The target is large ribosomal subunit protein bL9 from Methylococcus capsulatus, and the starting design is a 66-residue minibinder. Every structure and outcome here comes from prediction, and none from the bench.

Target sequence: MDVILLEKVPNLGSLGDKVSVRPGYGRNFLIPKGKAVAATAAKLAEFEQRRAELEKKASEELAAAQARAEAVARLNVSIAQKAGEEGKLYGSVGTKDIAEAVTAAGVPVERHEVRLPHGPIRLAGDYEITLHLHSDVNATLNLKVIGE

Starting design: MSKERKKILDALIEALLDMQDAIYEIIYAQYLKTGDERLEKRLYKITDNIFTKAIEELIDYFKRND

The predicted pose of the binder on its target:
């Protein structure tokens, strides 16, 4: 039987694909689980309209993330922290501090978008911080941490 | 995604990020005690990777399962 996938099904296809499956698999698993619908002419027409809407939304999300990444690349963000000898911070600069500083500079960024694979910053200096803005979009933030 | 589901997702992400911050402080406290810089750097990388993956899976789940 032919079905239209409503989501990615591993080893079968992607959202919106019309695929041929064994009738038992379609009727007893894919359709009842909401993973597919029967590929009737009426359902195909409904799905093509829905597909266009979903593709447009995905494209808009990607474009928005790319625009944020370009804006981030143009920023010069500074964070001031109390420091002792040799620029050693008394505390640290973490993902929350960075997200708040970038947002205050005009580009909205959430805590979970900030990557710190080397841990919190504990020394004054210049840093390149990776922001993961979308599954396909990363941005590089130029961050200066100033010891006071 | 509904407003209610968005609020739940945001709360879960916030809890994970608070836990990640706490783990970073534990790693640093152990480093100050032992001087083991190699372990400290390795644990930061592991921690970042674990929480990044966990948050991505939550976001993906909530987007796929209205």
């Amino acid at each position: 039987m032919d079905v239209i996938l409503l989501e990615k099904v591993p080893n079968l296809g992607s959202l919106g694909d019309k695929v041929s499956v064994r009738p038992g698999y379609g009727r007893n698993f894919l359709i009842p689980k909401g993973k597919a619908v029967a590929a009737t002419a009426a359902k195909l027409a409904e799905f093509e309209q829905r597909r266009a809407e979903l593709e447009k939304k995905a494209s808009e999300e990607l474009a928005a993330a790319q625009a944020r990444a370009e804006a981030v690349a143009r920023l010069n963000v500074s964070i001031a922290q109390k420091a002792g000898e040799e620029g050693k911070l008394y505390g640290s600069v973490g993902t929350k501090d960075i997200a708040e500083a970038v947002t205050a500079a005009g580009v909205p960024v959430e805590r979970h978008e900030v990557r710190l694979p080397h841990g919190p910053i504990r020394l004054a200096g210049d840093y390149e911080i990776t922001l993961h803005l979308h599954s396909d979009v990363n941005a590089t933030l130029n961050l200066k941490v100033i010891g006071e | 995604m509904s407003k209610e589901r968005k609020k739940i997702l945001d709360a879960l992400i916030e809890a994970l990020l608070d836990m990640q911050d706490a783990i970073y402080e534990i790693i640093y406290a152990q480093y100050l005690k032992t001087g083991d810089e190699r372990l400290e750097k390795r644990l930061y990388k592991i921690t970042d990777n674990i929480f990044t993956k966990a948050i991505e899976e939550l976001i993906d789940y909530f987007k796929r399962n209205d």

The binder lays two helices against the target. On helix 1, E14, D18 and D21 form salt bridges with target R111, while I13 and L17 rest against target H112. Farther along, Y24 covers target G119 and P120, and E25 and Y28 meet target R122. On helix 2, Y44, D48 and T52 follow the target loop from R115 to P120, I55 touches target H112, and E56 hydrogen-bonds to target H132.

## Candidate 1

For the K7→E + Y28→W + D48→Y variant, predicted affinity improves greatly. Y48 gives up the aspartate's salt bridge to target R115 and hydrogen bond to the L116 backbone, but still lies along R115, L116 and P117. W28 stays against target R122, and position 7 remains off the interface. Binder E56 picks up R115, while Y24, K45 and T52 lose hydrogen bonds. Broader aromatic surfaces may outweigh those losses, though the credit cannot be divided. This becomes the current lead.

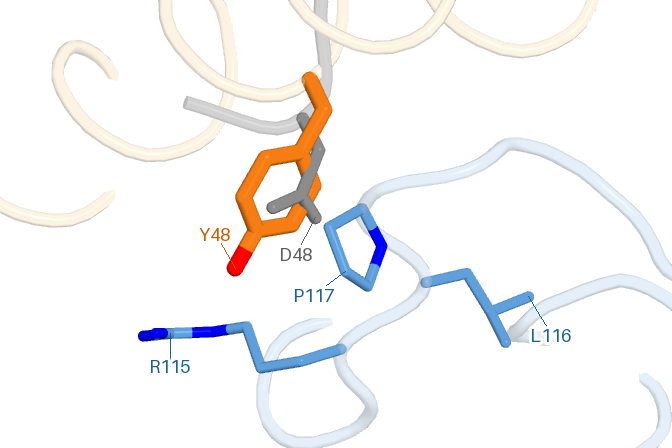
D48→Y beside target R115, L116 and P117, with the old side chain gray, the new one orange and target residues blue. These views use one predicted model apiece and draw its polar contacts as dashes; the text counts only contacts that most of the models share.

## Candidate 2

The binder with E14→I + E25→S + I59→L should bind less avidly than the current lead. Salt bridges to target R111 and R122 disappear, as does binder L17's backbone hydrogen bond to R111. L59 sits more fully on target H112 and binder K63 pairs with target E61, apparently too little compensation.

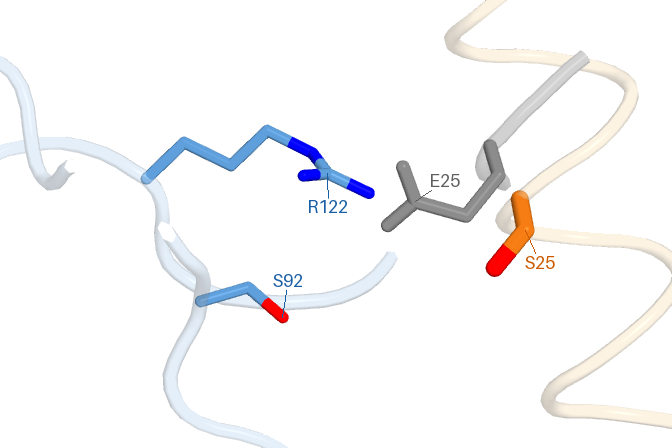
E25→S with target S92 and R122.

## Candidate 3

With E14→L alone, predicted affinity falls. Leucine only grazes target R111, where glutamate formed a salt bridge, and binder L17 again loses its backbone hydrogen bond. Position 14 seems to need its charge, so E14 stays.

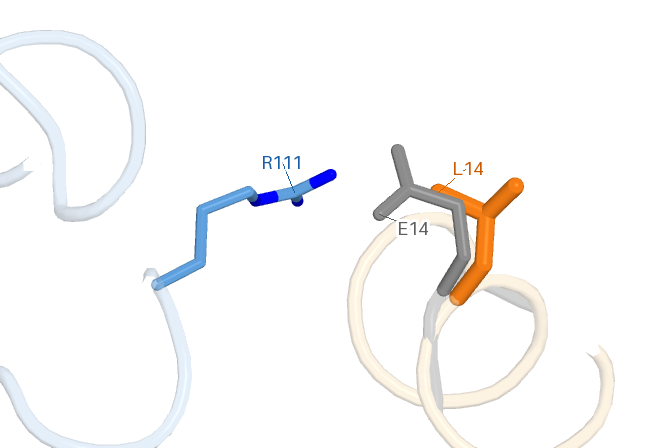
E14→L near target R111.

## Candidate 4

Compared with the current lead, L17→P + D21→N + E56→D shows a large predicted loss of affinity. P17 still touches target R111 and H112 but loses the backbone hydrogen bond, and N21 lets go of R111. D56 keeps the bridge to target R115, and binder Y24 regains its bond to the L116 backbone. A helix-distorting proline and the missing charge are both plausible causes.

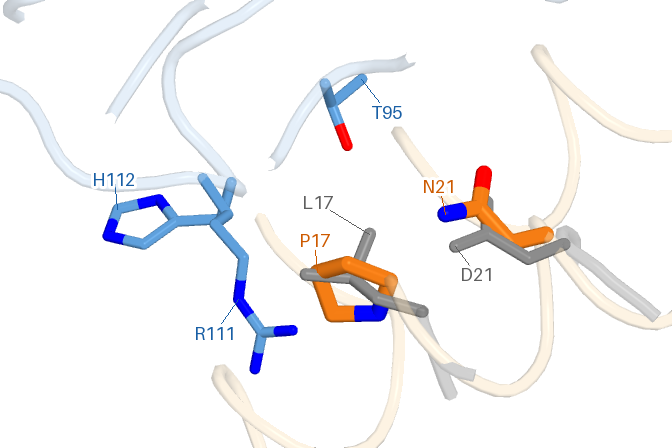
L17→P + D21→N with target T95, R111 and H112.

## Candidate 5

Bearing Y24→V + Y48→W + T52→E, the binder is predicted to bind less strongly. V24 keeps target P120 but loses G119, while W48 extends to target T95. E52 takes over the R115 salt bridge from binder E56, and binder Y44 gains contact with target L116 and P117. The contacts offer no clear reason for the decline.

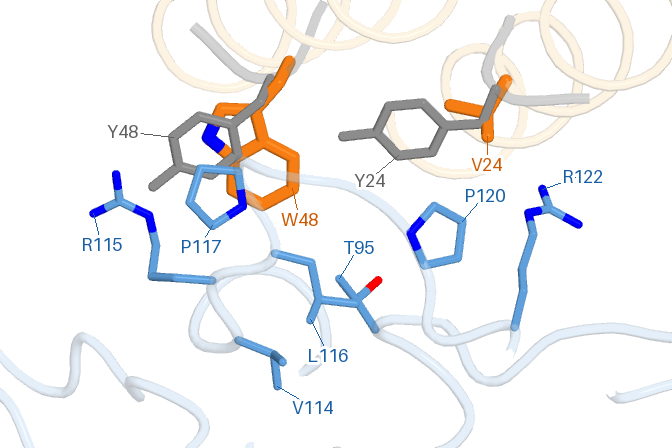
Y48→W + Y24→V with target T95, the V114 to P117 stretch, P120 and R122.

## Candidate 6

After Y24→D, the binder is expected to hold the target more tightly than the current lead does. Aspartate retains target P120, loses G119 and forms no new salt bridge, so contacts alone do not explain the gain. Extra negative charge may suit this arginine-rich surface. D24 joins the current lead.

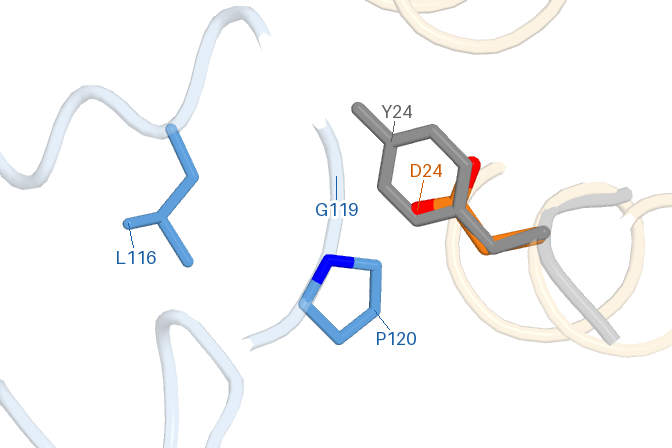
Y24→D beside target L116, G119 and P120.

## Candidate 7

For L17→M + E25→D + T52→D, computed affinity declines sharply. M17 reaches target T95 but loses the backbone hydrogen bond to R111, and the shorter D25 no longer bridges to target R122. D52 gains a salt bridge and binder Y48 a hydrogen bond, both with target R115. These additions apparently cannot offset the changes on helix 1.

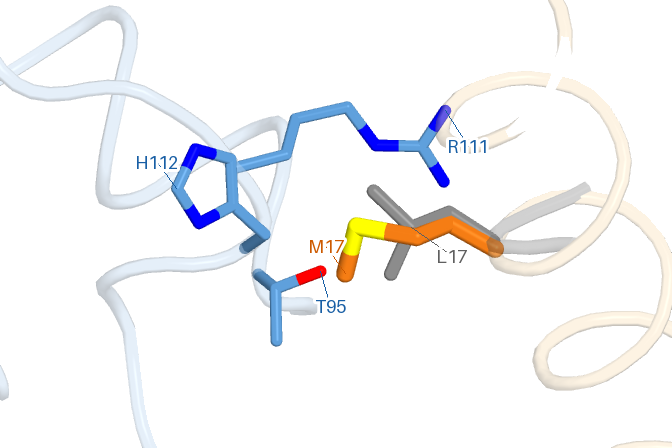
L17→M with target T95, R111 and H112.

## Candidate 8

The binder with Y48→M should bind far less avidly than the current lead. Methionine touches the same target residues, R115, L116 and P117, and binder R64 even gains a salt bridge to the target's E7. The likely difference is shape: a flat, rigid ring can cover arginine and proline in a way that a flexible chain cannot.

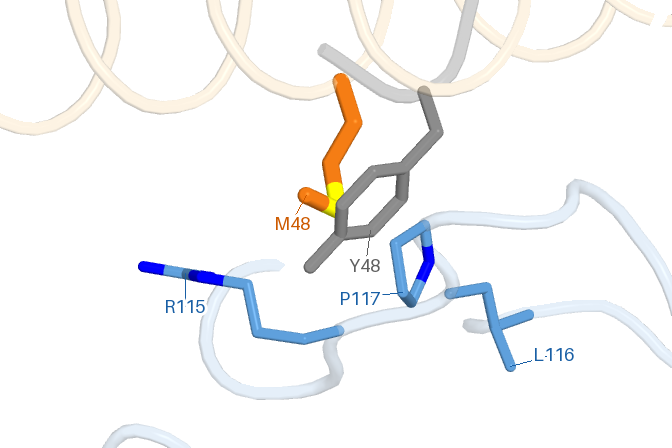
Y48→M against target R115, L116 and P117.

## Candidate 9

Putting E40→Y + Y44→I + T47→V into helix 2 raises predicted affinity. Y40 brushes target H118 and R122, where glutamate had no lasting contact. I44 keeps target H118 and G119 but loses P120, and position 47 stays clear of the target. These small shifts do not identify a cause, and all three mutations enter the current lead together.

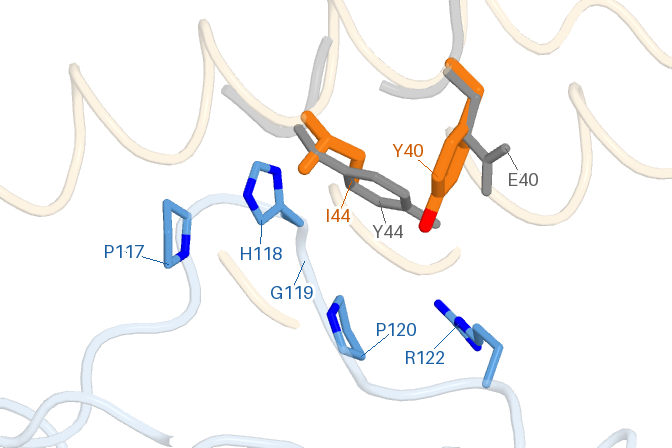
Y44→I + E40→Y with target P117 to P120 and R122.

## Candidate 10

Against the current lead, L17→Y + D21→E + Y48→E shows a steep loss of predicted affinity. Y17 hydrogen-bonds to the target H112 backbone and E21 keeps its bridge, but binder E14 and D18 release target R111, and I13 leaves H112. E48 retains only target L116. Both helices appear less well seated.

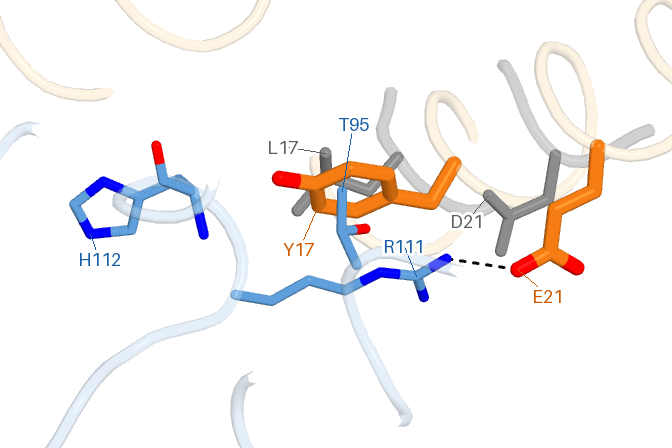
L17→Y + D21→E with target T95, R111 and H112.

## Candidate 11

Bearing D21→Y + Y48→R + E56→L, the binder is predicted to bind much less strongly. Its placement is too uncertain to describe new contacts. The mutations remove acidic partners of target R111 and R115 and put a positive charge where the ring met R115, any of which could hurt.

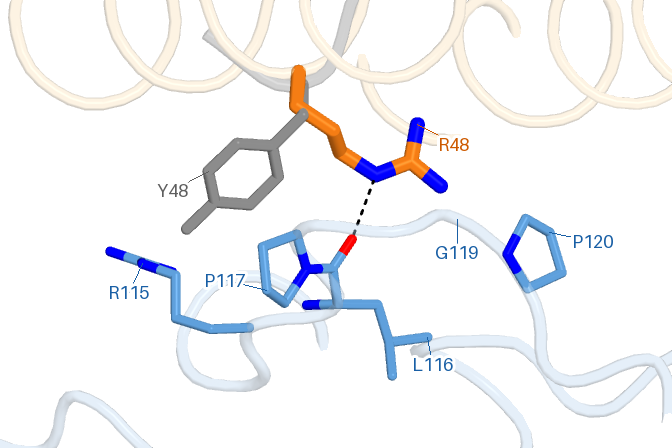
Y48→R with target R115, L116, P117, G119 and P120.

## Candidate 12

After E56→Q, the modelled grip is about as tight as the current lead's. The salt bridge to target R115 fades to a glancing contact, suggesting that this pairing contributes little. The current lead keeps E56.

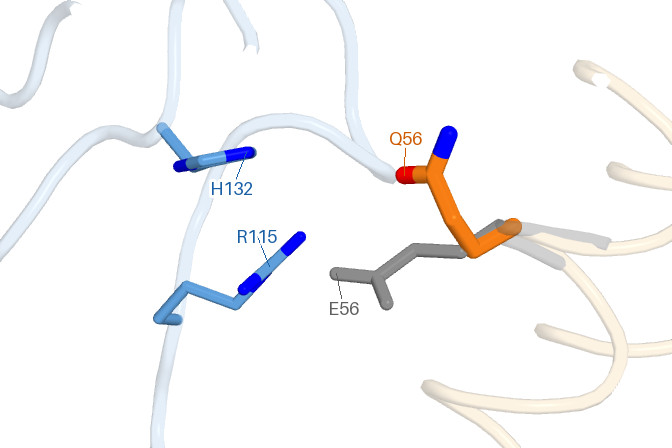
E56→Q near target R115 and H132.

## Candidate 13

For the W28→D variant, predicted affinity drops steeply. Aspartate still touches target R122 and adds a salt bridge to it. Tryptophan's broad face probably offers this arginine more, through stacking and burial, than another charge does.

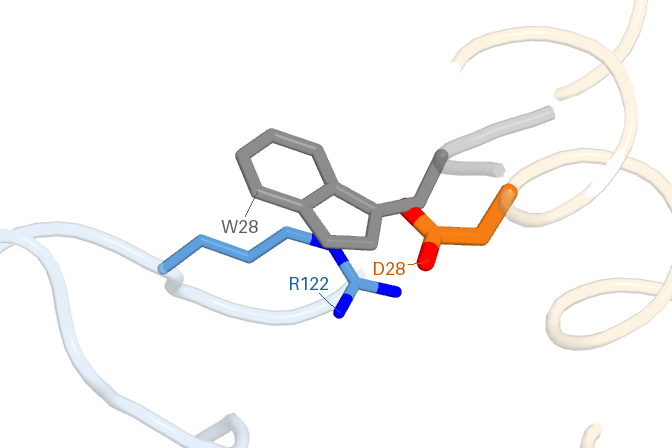
W28→D beside target R122.

## Candidate 14

The binder with Y48→Q should bind far less avidly than the current lead. Glutamine hydrogen-bonds to the target L116 backbone and touches P117, but no longer covers R115 and L116. Binder I59 also slips off target H112. As with methionine, the missing ring is the likely cost.

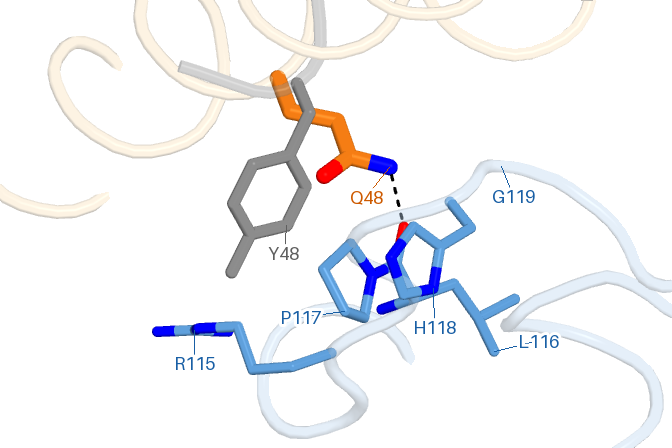
Y48→Q along target R115 to G119.

## Candidate 15

With L17→D + D24→W + E56→N, predicted affinity falls. D17 makes a backbone hydrogen bond to target R111, but both it and binder I59 lose H112. W24 spreads across target T95, L116, G119 and P120, while N56 loses the R115 bridge. Since glutamine at 56 is tolerated, suspicion falls mainly on positions 17 and 24.

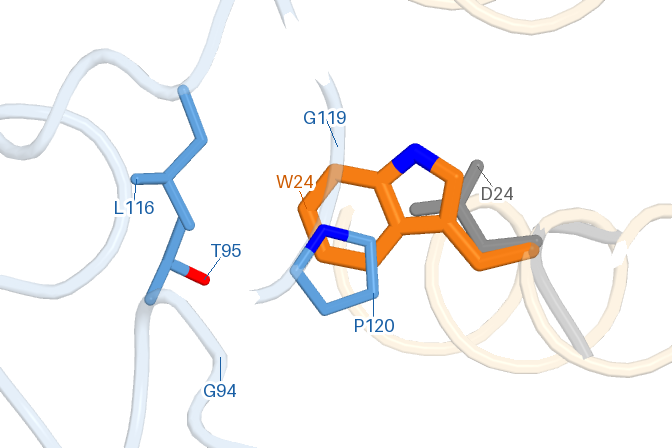
D24→W with target G94, T95, L116, G119 and P120.

## Candidate 16

Relative to the current lead, L17→P + E25→A + Y48→M shows a large computed loss of affinity, and no reliable binding arrangement emerges. Y48→M is already costly alone. Proline in helix 1 and removal of an acid that pairs with target R122 may add to the damage.

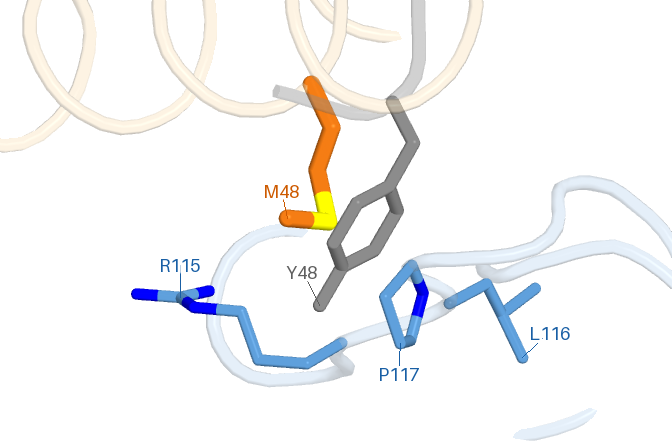
Y48→M with target R115, L116 and P117.

## Candidate 17

Bearing L17→E + I44→M + D66→S, the binder is expected to bind less strongly. E17 trades packing on target H112 for a hydrogen bond to its backbone, and binder E14 and D18 lose their bridges to R111, perhaps through crowding of like charges. M44 adds target P120, while position 66 remains away from the interface.

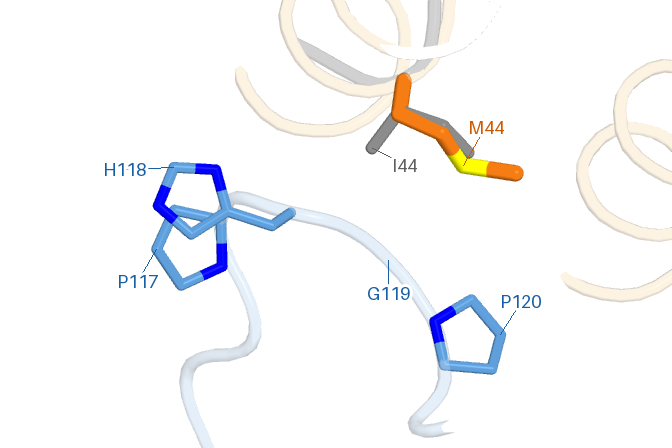
I44→M beside target P117, H118, G119 and P120.

## The resulting design

Candidate 9 is the best overall, carrying K7→E + Y24→D + Y28→W + E40→Y + Y44→I + T47→V + D48→Y. Its interface is modelled with confidence, and its predicted binding is far stronger than the starting design's.

Final design: MSKERKEILDALIEALLDMQDAIDEIIWAQYLKTGDERLYKRLIKIVYNIFTKAIEELIDYFKRND

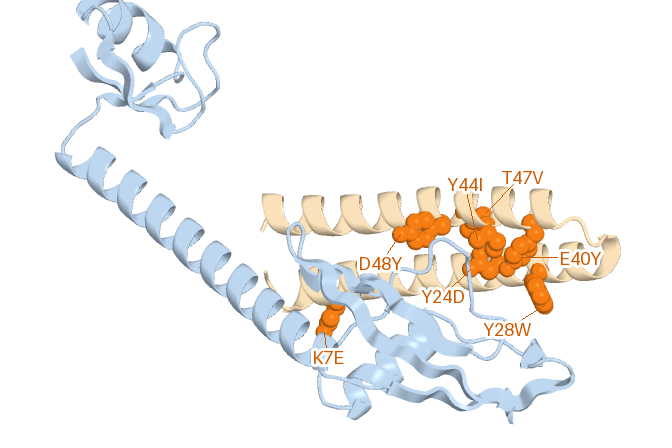
The whole final complex, with the target pale blue, the binder pale orange and side chains that differ from the start as orange spheres.

## What the target wants

The predictions favor aromatic faces at two binder positions: Y48 along target R115 to P117, and W28 against target R122. Single mutations that remove either ring are very costly, even when they add a hydrogen bond or salt bridge.

Around target R111, they favor acids at 14, 18 and 21, with direct evidence strongest for E14. Nonpolar I13, L17, I55 and I59 cover target H112, and E25 pairs with R122. Every candidate that replaces L17 or E25 fares worse, though always with other mutations present. Position 24 prefers aspartate to tyrosine, isoleucine serves at 44 alongside Y40 and V47, and position 56 accepts neutral glutamine.

On this evidence, avoid proline within helix 1, stripping the acids around target R111, and trading either aromatic ring for a polar contact.